Antibody variants against a Campylobacter coli WG repeat protein

The target is a WG repeat-containing protein from Campylobacter coli, or possibly one domain of it. Its site combines strands and loops, with hydrophobic side chains lying among acidic ones.

Target sequence: MDKSGKIIAKPKFDSIGSFREGLARVELNGKYGFMDKNGKIVIEPKFDSIWSFREGLAKVGLNGKYGFIDKSGEFVIEPIFDDIYY

Starting antibody Fv: VH: EVQLVESGGGLVKPGGSLRLSCAASGFTFSNYTMHWVRQTPEKRLEWVATIRRNPSNKYFPDSVKGRFTISRDNAKNSLYLQMNSLRAEDTAVYYCARSLSDPDYSVGTGMGVWGQGTTVTVSS VL: DIVMTQTPLSLSVTPGQPASISCKSSQRSELSILPLLINWYLQKPGQSPQLLIYYGFFRFSGVPDRFSGSGSGTDFTLKISRVEAEDVGVYYCMQYFQGLYTFGGGTKVEIK

The predicted pose of the binder on its target:
């Protein structure tokens, strides 16, 4: 699907997740990012792991550490935690 | 040493405008989220504006949205607050504040460095 | 709008005794990480605010270990295990949520 309403398949991604809060997880070459409903990459694939957005935040893994990003892709909680249950 | 120095405060009539500046030194300014926080005469702290490393990412509380504009000039290590349509309730000491320490994770929610403040008085 | 309610409004403490300051958020959230979005500040008389606790639990650089933060759900606490004269001032909690920063009303700590 292209942005003019015509559907174009996006076979370049290794996986595409469900849309949550307007963004879907995408995977390319073992890295994760987010795509909007128009197929635009909003957060380019760079994280080792990601979770879906909840209340404007998504958990991300980077270099064995965890943090949280907002929908702009900027860290709200830097990836300095080995585990996030605090 | 890390420093933030605010300037541009003064006395202004309601409906007037004022531009505050914050000169930053001792750190890589472009790596940090920057804030304006004001302290009212009653000593309440009120967040006023935030600008992220991407300058298009700007945030404001409803009380100032549409009246205040935040900007940064990374080449000059400077943060600005343009205040328009000023009201008596905007009277406060205005602080410039920087997010937590670099190196790679400079966008945390804490405000780790504060300036000395500049006083804005809005009075008839 | 989020409201951060701090209690008590003021606190008079004998030197060497503990102090505890409560902060409650009106923001309902299902996020278990909400306490990590809390920060604590101290404003000593005549000074600008200074960061004490970030991510709800971590002491900022130079902050003595008698200060500790805790919290769960919407309830957050700053504790001072043994209050010293230099701890006098006004303490503020702050919450980040969805691009917004909300300060509590402050707690004045004095030595009796």
């Amino acid at each position: 699907m292209d942005k003019s309403g015509k559907i174009i398949a996006k076979p370049k991604f290794d996986s595409i997740g469900s849309f949550r809060e307007g963004l879907a997880r995408v995977e390319l070459n073992g890295k994760y990012g987010f795509m909007d409903k128009n197929g635009k990459i909003v957060i380019e694939p760079k994280f080792d792991s990601i979770w879906s957005f909840r209340e404007g935040l998504a958990k991300v893994g980077l270099n064995g550490k965890y943090g949280f990003i907002d929908k702009s892709g900027e860290f709200v909680i830097e990836p300095i935690f080995d585990d996030i249950y605090y | 040493e890390v420093q933030l120095v605010e300037s541009g405060g003064g006395l202004v009539k309601p409906g007037g405008s004022l531009r505050l500046s914050c000169a930053a030194s001792g750190f890589t300014f472009s790596n940090y989220t920057m804030h304006w926080v004001r302290q009212t005469p009653e000593k309440r702290l009120e967040w006023v504006a935030t600008i992220r490393r991407n300058p298009s990412n700007k945030y404001f509380p409803d009380s100032v949205k549409g009246r205040f504009t935040i900007s940064r000039d990374n080449a000059k290590n400077s943060l600005y607050l343009q205040m328009n349509s000023l009201r008596a309730e905007d009277t406060a000491v205005y602080y410039c504040a920087r997010s937590l320490s670099d190196p790679d994770y400079s966008v945390g929610t804490g405000m780790g460095v504060w300036g000395q403040g500049t006083t804005v008085t809005v009075s008839s | 709008d989020i409201v951060m309610t701090q209690t008590p409004l003021s606190l008079s403490v004998t030197p060497g005794q503990p102090a505890s300051i409560s902060c409650k958020s009106s923001q309902r959230s299902e996020l278990s990480i909400l306490p990590l979005l809390i920060n604590w500040y101290l404003q000593k008389p005549g000074q600008s605010p200074q960061l004490l606790i970030y991510y709800g639990f971590f002491r900022f650089s130079g902050v003595p270990d008698r200060f500790s933060g805790s919290g769960s759900g919407t309830d957050f606490t700053l504790k001072i295990s043994r209050v010293e004269a230099e701890d006098v001032g006004v303490y503020y909690c702050m919450q980040y949520f969805q691009g917004l920063y909300t300060f509590g009303g402050g707690t004045k700590v004095e030595i009796k």

Every structure and outcome here is computed, and none has been checked by experiment. Numbering runs sequentially along each chain, without an antibody scheme. Each candidate is compared with the working design, the best so far.

1. We begin with heavy-chain p.Arg52Lys and light-chain p.Tyr55Phe. The arginine, in CDR-H2, forms salt bridges with target Asp70 and Glu74. The tyrosine, in CDR-L2, rests against target Ile77, Ile80 and Phe81 and hydrogen-bonds to the Glu78 backbone. Predicted call: worse. The antibody cannot be placed reliably on the target, so contacts offer no explanation, and the starting design stays.

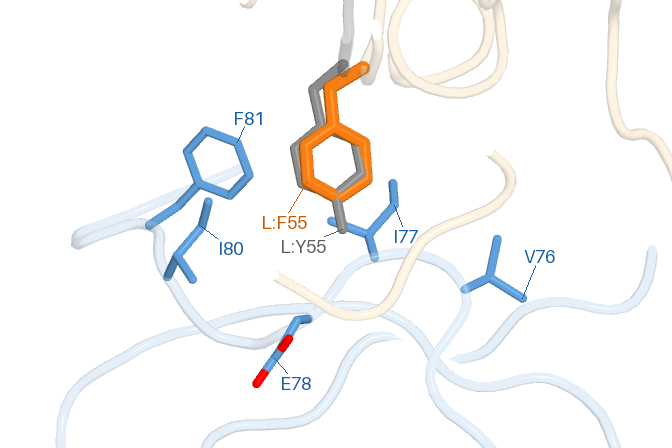
Light-chain p.Tyr55Phe near target Ile77, Glu78 and Phe81, with the old side chain gray, the new one orange and target residues blue. The close-ups each come from a single predicted structure, whose polar contacts are dashed; the text goes by what most predictions agree on, which may be fewer bonds.

2. Light-chain p.Pro35Leu alters a CDR-L1 residue with no lasting contact, while light-chain p.Tyr96His replaces a CDR-L3 ring lying on target Val76. With these swaps, the predicted hold on the target is essentially unchanged. Histidine still covers Val76, suggesting that another ring can serve here. Neither swap is kept.

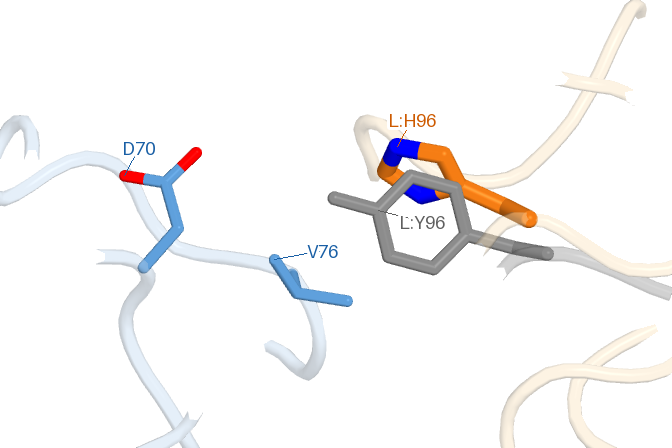
Light-chain p.Tyr96His beside target Asp70 and Val76.

3. Heavy-chain p.Tyr105Trp changes a CDR-H3 residue touching target Glu78 and Pro79, and light-chain p.Tyr55Asn changes the ring over target Ile77, Ile80 and Phe81. The predicted outcome is a loss of affinity. No dependable arrangement of the complex emerges to show why, and both swaps are dropped.

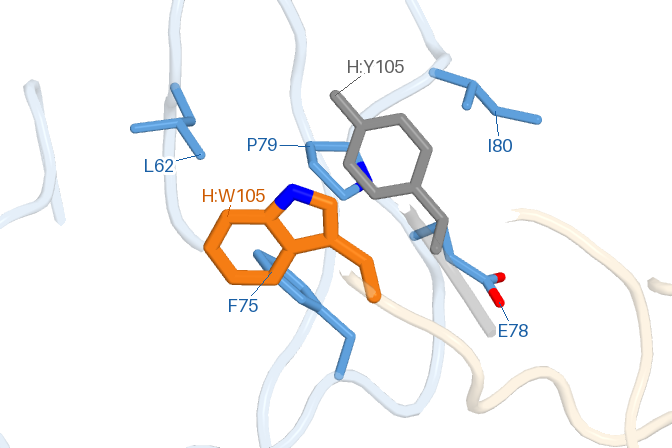
Heavy-chain p.Tyr105Trp, overlaid on the earlier design's pose, near target Phe75, Glu78 and Pro79.

4. Light-chain p.Phe58Val and p.Phe97Arg replace rings that, respectively, lean on target Phe81 and graze target Glu55. The pair is predicted to favor complex formation. Valine loses the Phe81 contact, while arginine forms a salt bridge with Glu55. Elsewhere, light-chain Leu31 reaches target Leu57, and heavy-chain Arg52 loses its bridge to target Glu74. The new charge pair may explain the gain, though neither swap is tested alone. Both enter the working design.

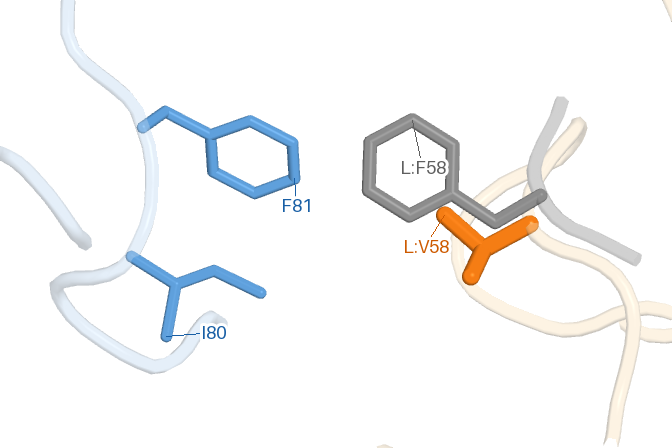
Light-chain p.Phe58Val beside target Ile80 and Phe81.

5. Heavy-chain p.Asp104Pro alters a residue without a steady partner, and light-chain p.Arg97Tyr replaces the arginine paired with target Glu55. Predicted affinity stands above that of the working design. The new tyrosine hydrogen-bonds to Glu55, and light-chain Tyr55 gains a hydrogen bond to target Glu78. Proline makes no lasting contact, but may stiffen CDR-H3 or help by removing negative charge near an acidic surface. Both swaps carry forward.

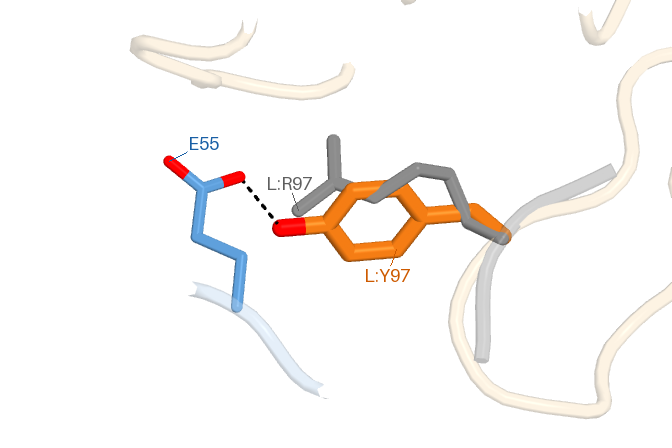
Light-chain p.Arg97Tyr beside target Glu55.

6. Next come light-chain p.Tyr96Asn and p.Gln98Leu. The tyrosine covers target Val76; the glutamine lies against target Glu55 and hydrogen-bonds to its backbone. Computed annotation: strongly affinity-reducing. Asparagine scarcely reaches Val76, and leucine settles against target Gly56 and Leu57 without the hydrogen bond. Both losses plausibly contribute, and the pair is discarded.

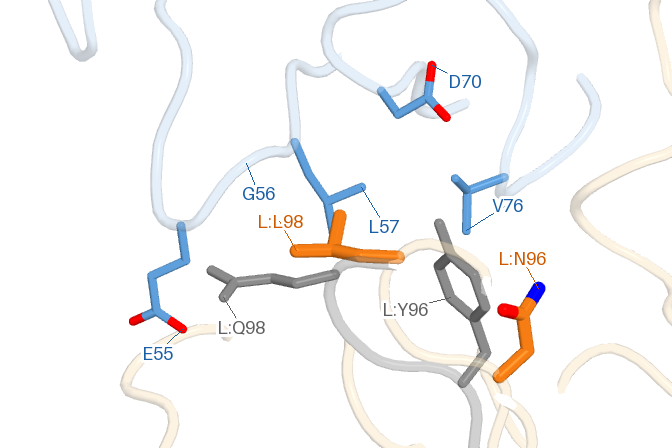
Light-chain p.Gln98Leu and p.Tyr96Asn with target Glu55, Gly56, Leu57 and Val76.

7. Heavy-chain p.Tyr105Gly replaces a ring now just brushing target Phe75 and Glu78. Light-chain p.Glu30Lys replaces an acid that makes backbone hydrogen bonds with target Arg54 and Glu55, despite sharing the latter's charge. Predicted call: worse. Glycine bonds to the Phe75 backbone, but lysine only grazes Glu55, and light-chain Ser29 and Ser32 lose their hydrogen bonds to the target. Disturbing CDR-L1 may outweigh any relief of repulsion. Neither swap stays.

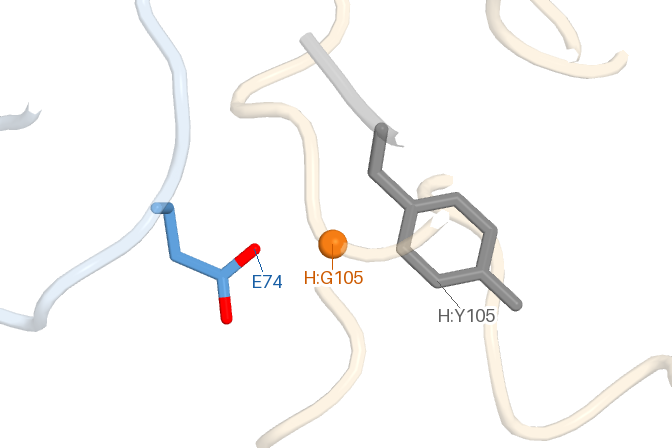
Heavy-chain p.Tyr105Gly near target Glu74.

8. Heavy-chain p.Gly108Asn changes a residue skimming target Phe75 and Val76, and light-chain p.Ser32Pro changes one hydrogen-bonded to the target Tyr85 backbone. With this pair, the modelled hold stays about the same. Asparagine bonds backbone to backbone with Phe75, while proline only brushes target Arg54 and Tyr86. The bond gained may offset the bond lost. The working design stands.

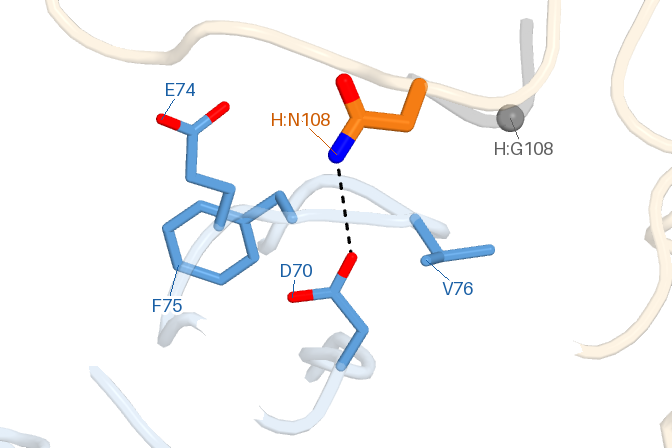
Heavy-chain p.Gly108Asn near target Glu74, Phe75 and Val76.

9. Heavy-chain p.Gly108Ser revisits that lightly engaged glycine, alongside light-chain p.Tyr96Gly at the ring on target Val76. The predicted outcome is lower affinity. Serine makes the same faint contacts as its predecessor, while the new glycine loses touch with Val76. Uncovering that hydrophobic side chain is the likelier cause. Both swaps are set aside.

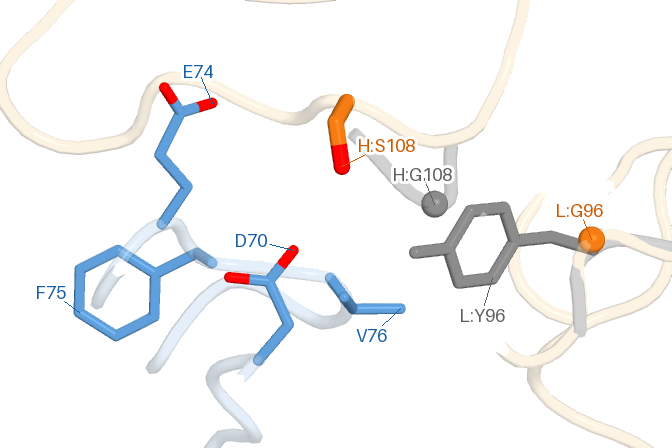
Heavy-chain p.Gly108Ser and light-chain p.Tyr96Gly near target Phe75 and Val76, with the old binder overlaid on the new pose.

10. Light-chain p.Leu31Tyr replaces a leucine against target Arg54 and Glu55. Light-chain p.Tyr55Ile replaces the ring that spans target Ile77, Ile80 and Phe81 and bonds to Glu78. Together they are expected to disfavor complex formation. The new tyrosine retains only Glu55, and isoleucine gives up Ile80 and the Glu78 hydrogen bonds. Thinner contact at both sites probably matters. Neither is adopted.

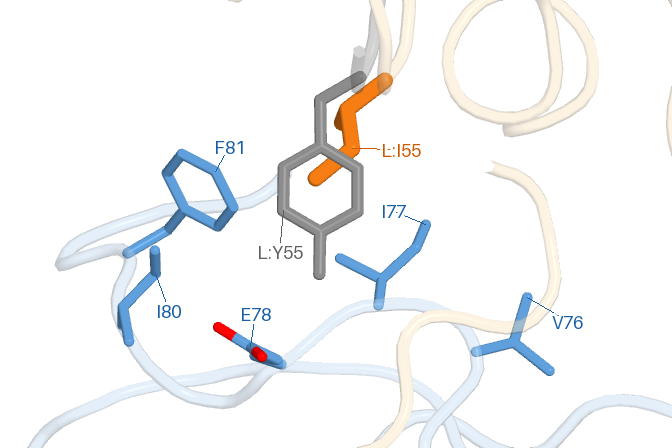
Light-chain p.Tyr55Ile with target Ile77, Glu78, Ile80 and Phe81.

11. This candidate carries heavy-chain p.Arg52Tyr and p.Tyr105Asp. The arginine pairs with target Asp70, hydrogen-bonds to Ser72 and lies on Glu74; the old tyrosine skims target Phe75 and Glu78. Computed affinity stands roughly level with that of the working design. The new tyrosine hydrogen-bonds to Asp70 and still meets Glu74, perhaps standing in for arginine. Aspartate approaches the like charge of Glu74, with no evident net cost. The pair is not kept.

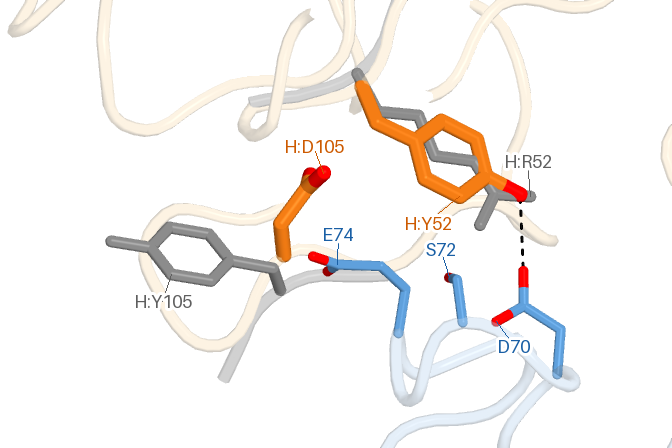
Heavy-chain p.Arg52Tyr and p.Tyr105Asp with target Asp70, Ser72 and Glu74.

12. Heavy-chain p.Ser106Arg alters a serine with no stable contact, and light-chain p.Leu31Gly removes the side chain against target Arg54 and Glu55. Predicted annotation: strongly affinity-reducing. Arginine finds no partner, glycine hardly meets Arg54, and light-chain Glu30 loses its backbone hydrogen bond to Glu55. The leucine may both fill space and brace CDR-L1. Both swaps are rejected.

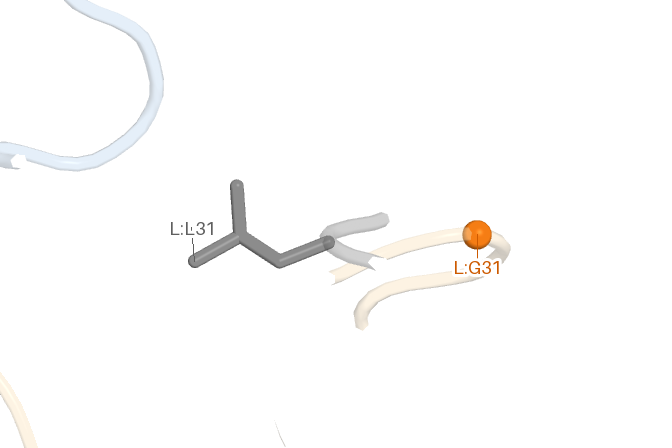
Light-chain p.Leu31Gly, with the old binder overlaid on the new pose and no target residue near enough to draw.

13. Heavy-chain p.Pro103Tyr and light-chain p.Val58Ile both replace residues lacking consistent target contact. Predicted call: better. Tyrosine lies across target Phe75, Glu78 and Pro79, and isoleucine reaches target Phe81. Heavy-chain Tyr105 gains a backbone hydrogen bond with Phe75, heavy-chain Ser106 bonds to Glu78, and heavy-chain Arg52 regains its bridge to target Glu74. The larger side chains probably bury more surface, although their shares cannot be separated. Both join the working design.

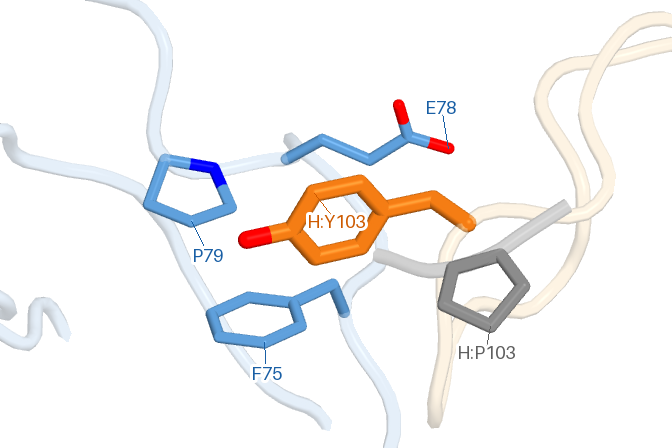
Heavy-chain p.Pro103Tyr with target Phe75, Glu78 and Pro79.

14. Light-chain p.Leu31Arg and p.Tyr55Lys replace the leucine on target Arg54 and Glu55 and the ring on target Ile77, Ile80 and Phe81. With these swaps, the predicted hold loosens. Arginine bonds to the Arg54 backbone but sits near that residue's positive charge. Lysine leaves the hydrophobic patch for a salt bridge with target Glu78, apparently a poor trade. The working design is retained.

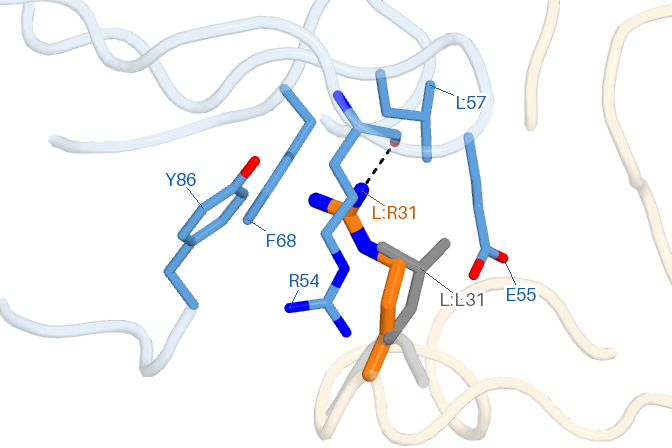
Light-chain p.Leu31Arg near target Arg54, Glu55 and Phe68.

15. Heavy-chain p.Ser106Leu replaces a serine now hydrogen-bonded to target Glu78 and the Phe75 backbone. Light-chain p.Ile33Tyr replaces a side chain against target Phe68 and Ile77. The predicted outcome is no appreciable change in affinity. Leucine rests on the serine's former partners, while tyrosine meets target Leu57, Phe68 and Tyr86 and bonds to the Arg54 backbone. These gains may be cancelled by contacts lost along CDR-H3. Neither swap carries forward.

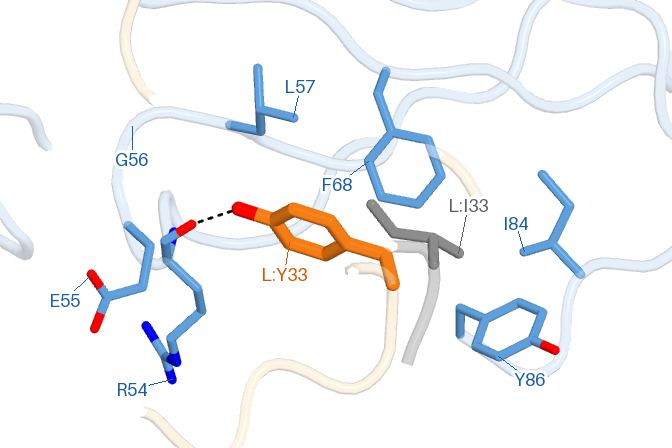
Light-chain p.Ile33Tyr among target Arg54, Leu57, Phe68 and Tyr86.

16. Light-chain p.Leu37Met and p.Tyr55Arg alter residues that both touch target Ile77, the tyrosine also covering Ile80 and Phe81. The pair is predicted to disfavor complex formation. Methionine shifts to target Leu57 and Val76. Arginine keeps Ile77 and pairs with target Glu78, but leaves Ile80 and Phe81. Again, a salt bridge seems not to repay lost hydrophobic contact, and both swaps are dropped.

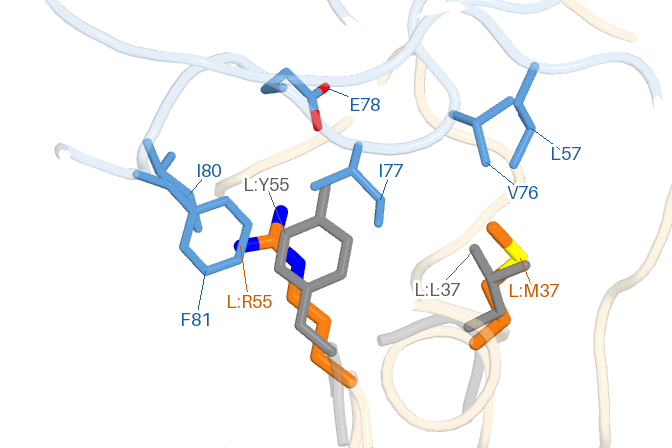
Light-chain p.Tyr55Arg and p.Leu37Met with target Leu57, Val76, Ile77 and Glu78.

17. Light-chain p.Leu31Arg returns at the contact with target Arg54 and Glu55, now with light-chain p.Tyr55Trp over target Ile77, Ile80 and Phe81. Predicted affinity stands far below that of the working design. Tryptophan covers the patch but hydrogen-bonds to the backbone of target Val76 instead of Glu78. Arginine meets target Leu57 and the Arg54 backbone, while light-chain Glu30 and Ser32 lose bonds to target Glu55 and Tyr85. The bulkier pair may displace the light-chain loops, and is discarded.

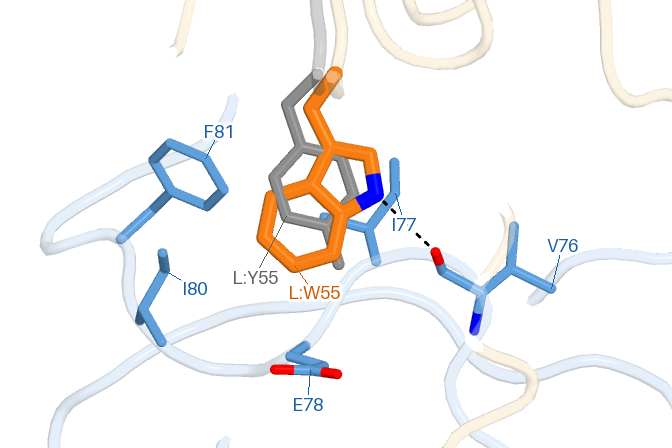
Light-chain p.Tyr55Trp with target Val76, Ile77, Ile80 and Phe81.

18. Heavy-chain p.Tyr105Ile changes a residue bonded through its backbone to target Phe75, and light-chain p.Tyr55Trp again enlarges the ring on the hydrophobic patch. Computed annotation: affinity-reducing. Isoleucine rests against target Phe75 and Glu78, which heavy-chain Tyr103 relinquishes. Tryptophan again bonds to the target Val76 backbone, this time missing Phe81. A poorly fitting ring and a rearranged CDR-H3 could both contribute. Neither swap is kept.

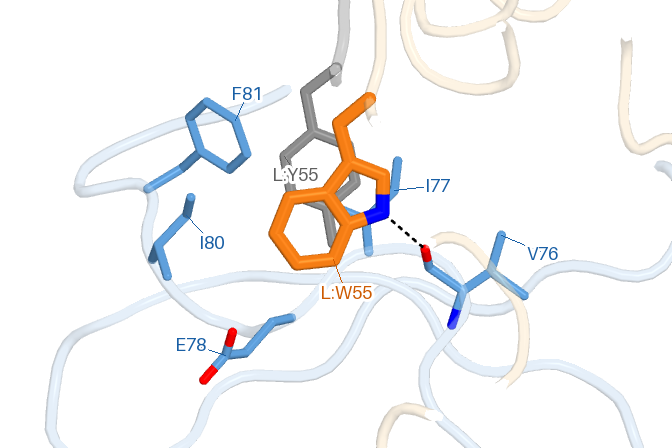
Light-chain p.Tyr55Trp near target Val76, Ile77, Glu78 and Ile80.

The best design overall is candidate 13, predicted to bind far better than the start, with a confidently modelled interface. Its net changes are heavy-chain p.Pro103Tyr and p.Asp104Pro and light-chain p.Phe58Ile and p.Phe97Tyr.

Final antibody Fv: VH: EVQLVESGGGLVKPGGSLRLSCAASGFTFSNYTMHWVRQTPEKRLEWVATIRRNPSNKYFPDSVKGRFTISRDNAKNSLYLQMNSLRAEDTAVYYCARSLSDYPYSVGTGMGVWGQGTTVTVSS VL: DIVMTQTPLSLSVTPGQPASISCKSSQRSELSILPLLINWYLQKPGQSPQLLIYYGFIRFSGVPDRFSGSGSGTDFTLKISRVEAEDVGVYYCMQYYQGLYTFGGGTKVEIK

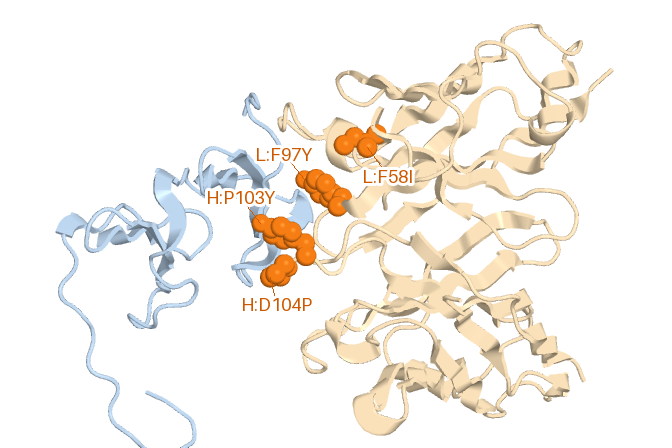
The whole final complex, with the target pale blue, the binder pale orange and side chains that differ from the start as orange spheres.

What does this target want? The predictions favor tyrosine at light-chain 55, with its ring on target Ile77, Ile80 and Phe81 and a hydrogen bond to the Glu78 backbone. Every candidate replacing it fares worse, though always with a second swap present. They also favor a ring at light-chain 96 over target Val76, and leucine at light-chain 31 against target Arg54 and Glu55. Around Glu55, the preferred design places hydrogen bonds from light-chain Ser29, Glu30, Tyr97 and Gln98.

Along target Phe75 to Pro79, the predictions favor an aromatic side chain at heavy-chain 103 followed by proline, together with isoleucine at light-chain 58 on target Phe81. Heavy-chain 52 appears to accept arginine or tyrosine facing target Asp70. They argue against stripping light-chain 31 or 96 to glycine, disturbing the hydrogen bonds of CDR-L1, and trading hydrophobic contact for positive charge merely because the site is acidic.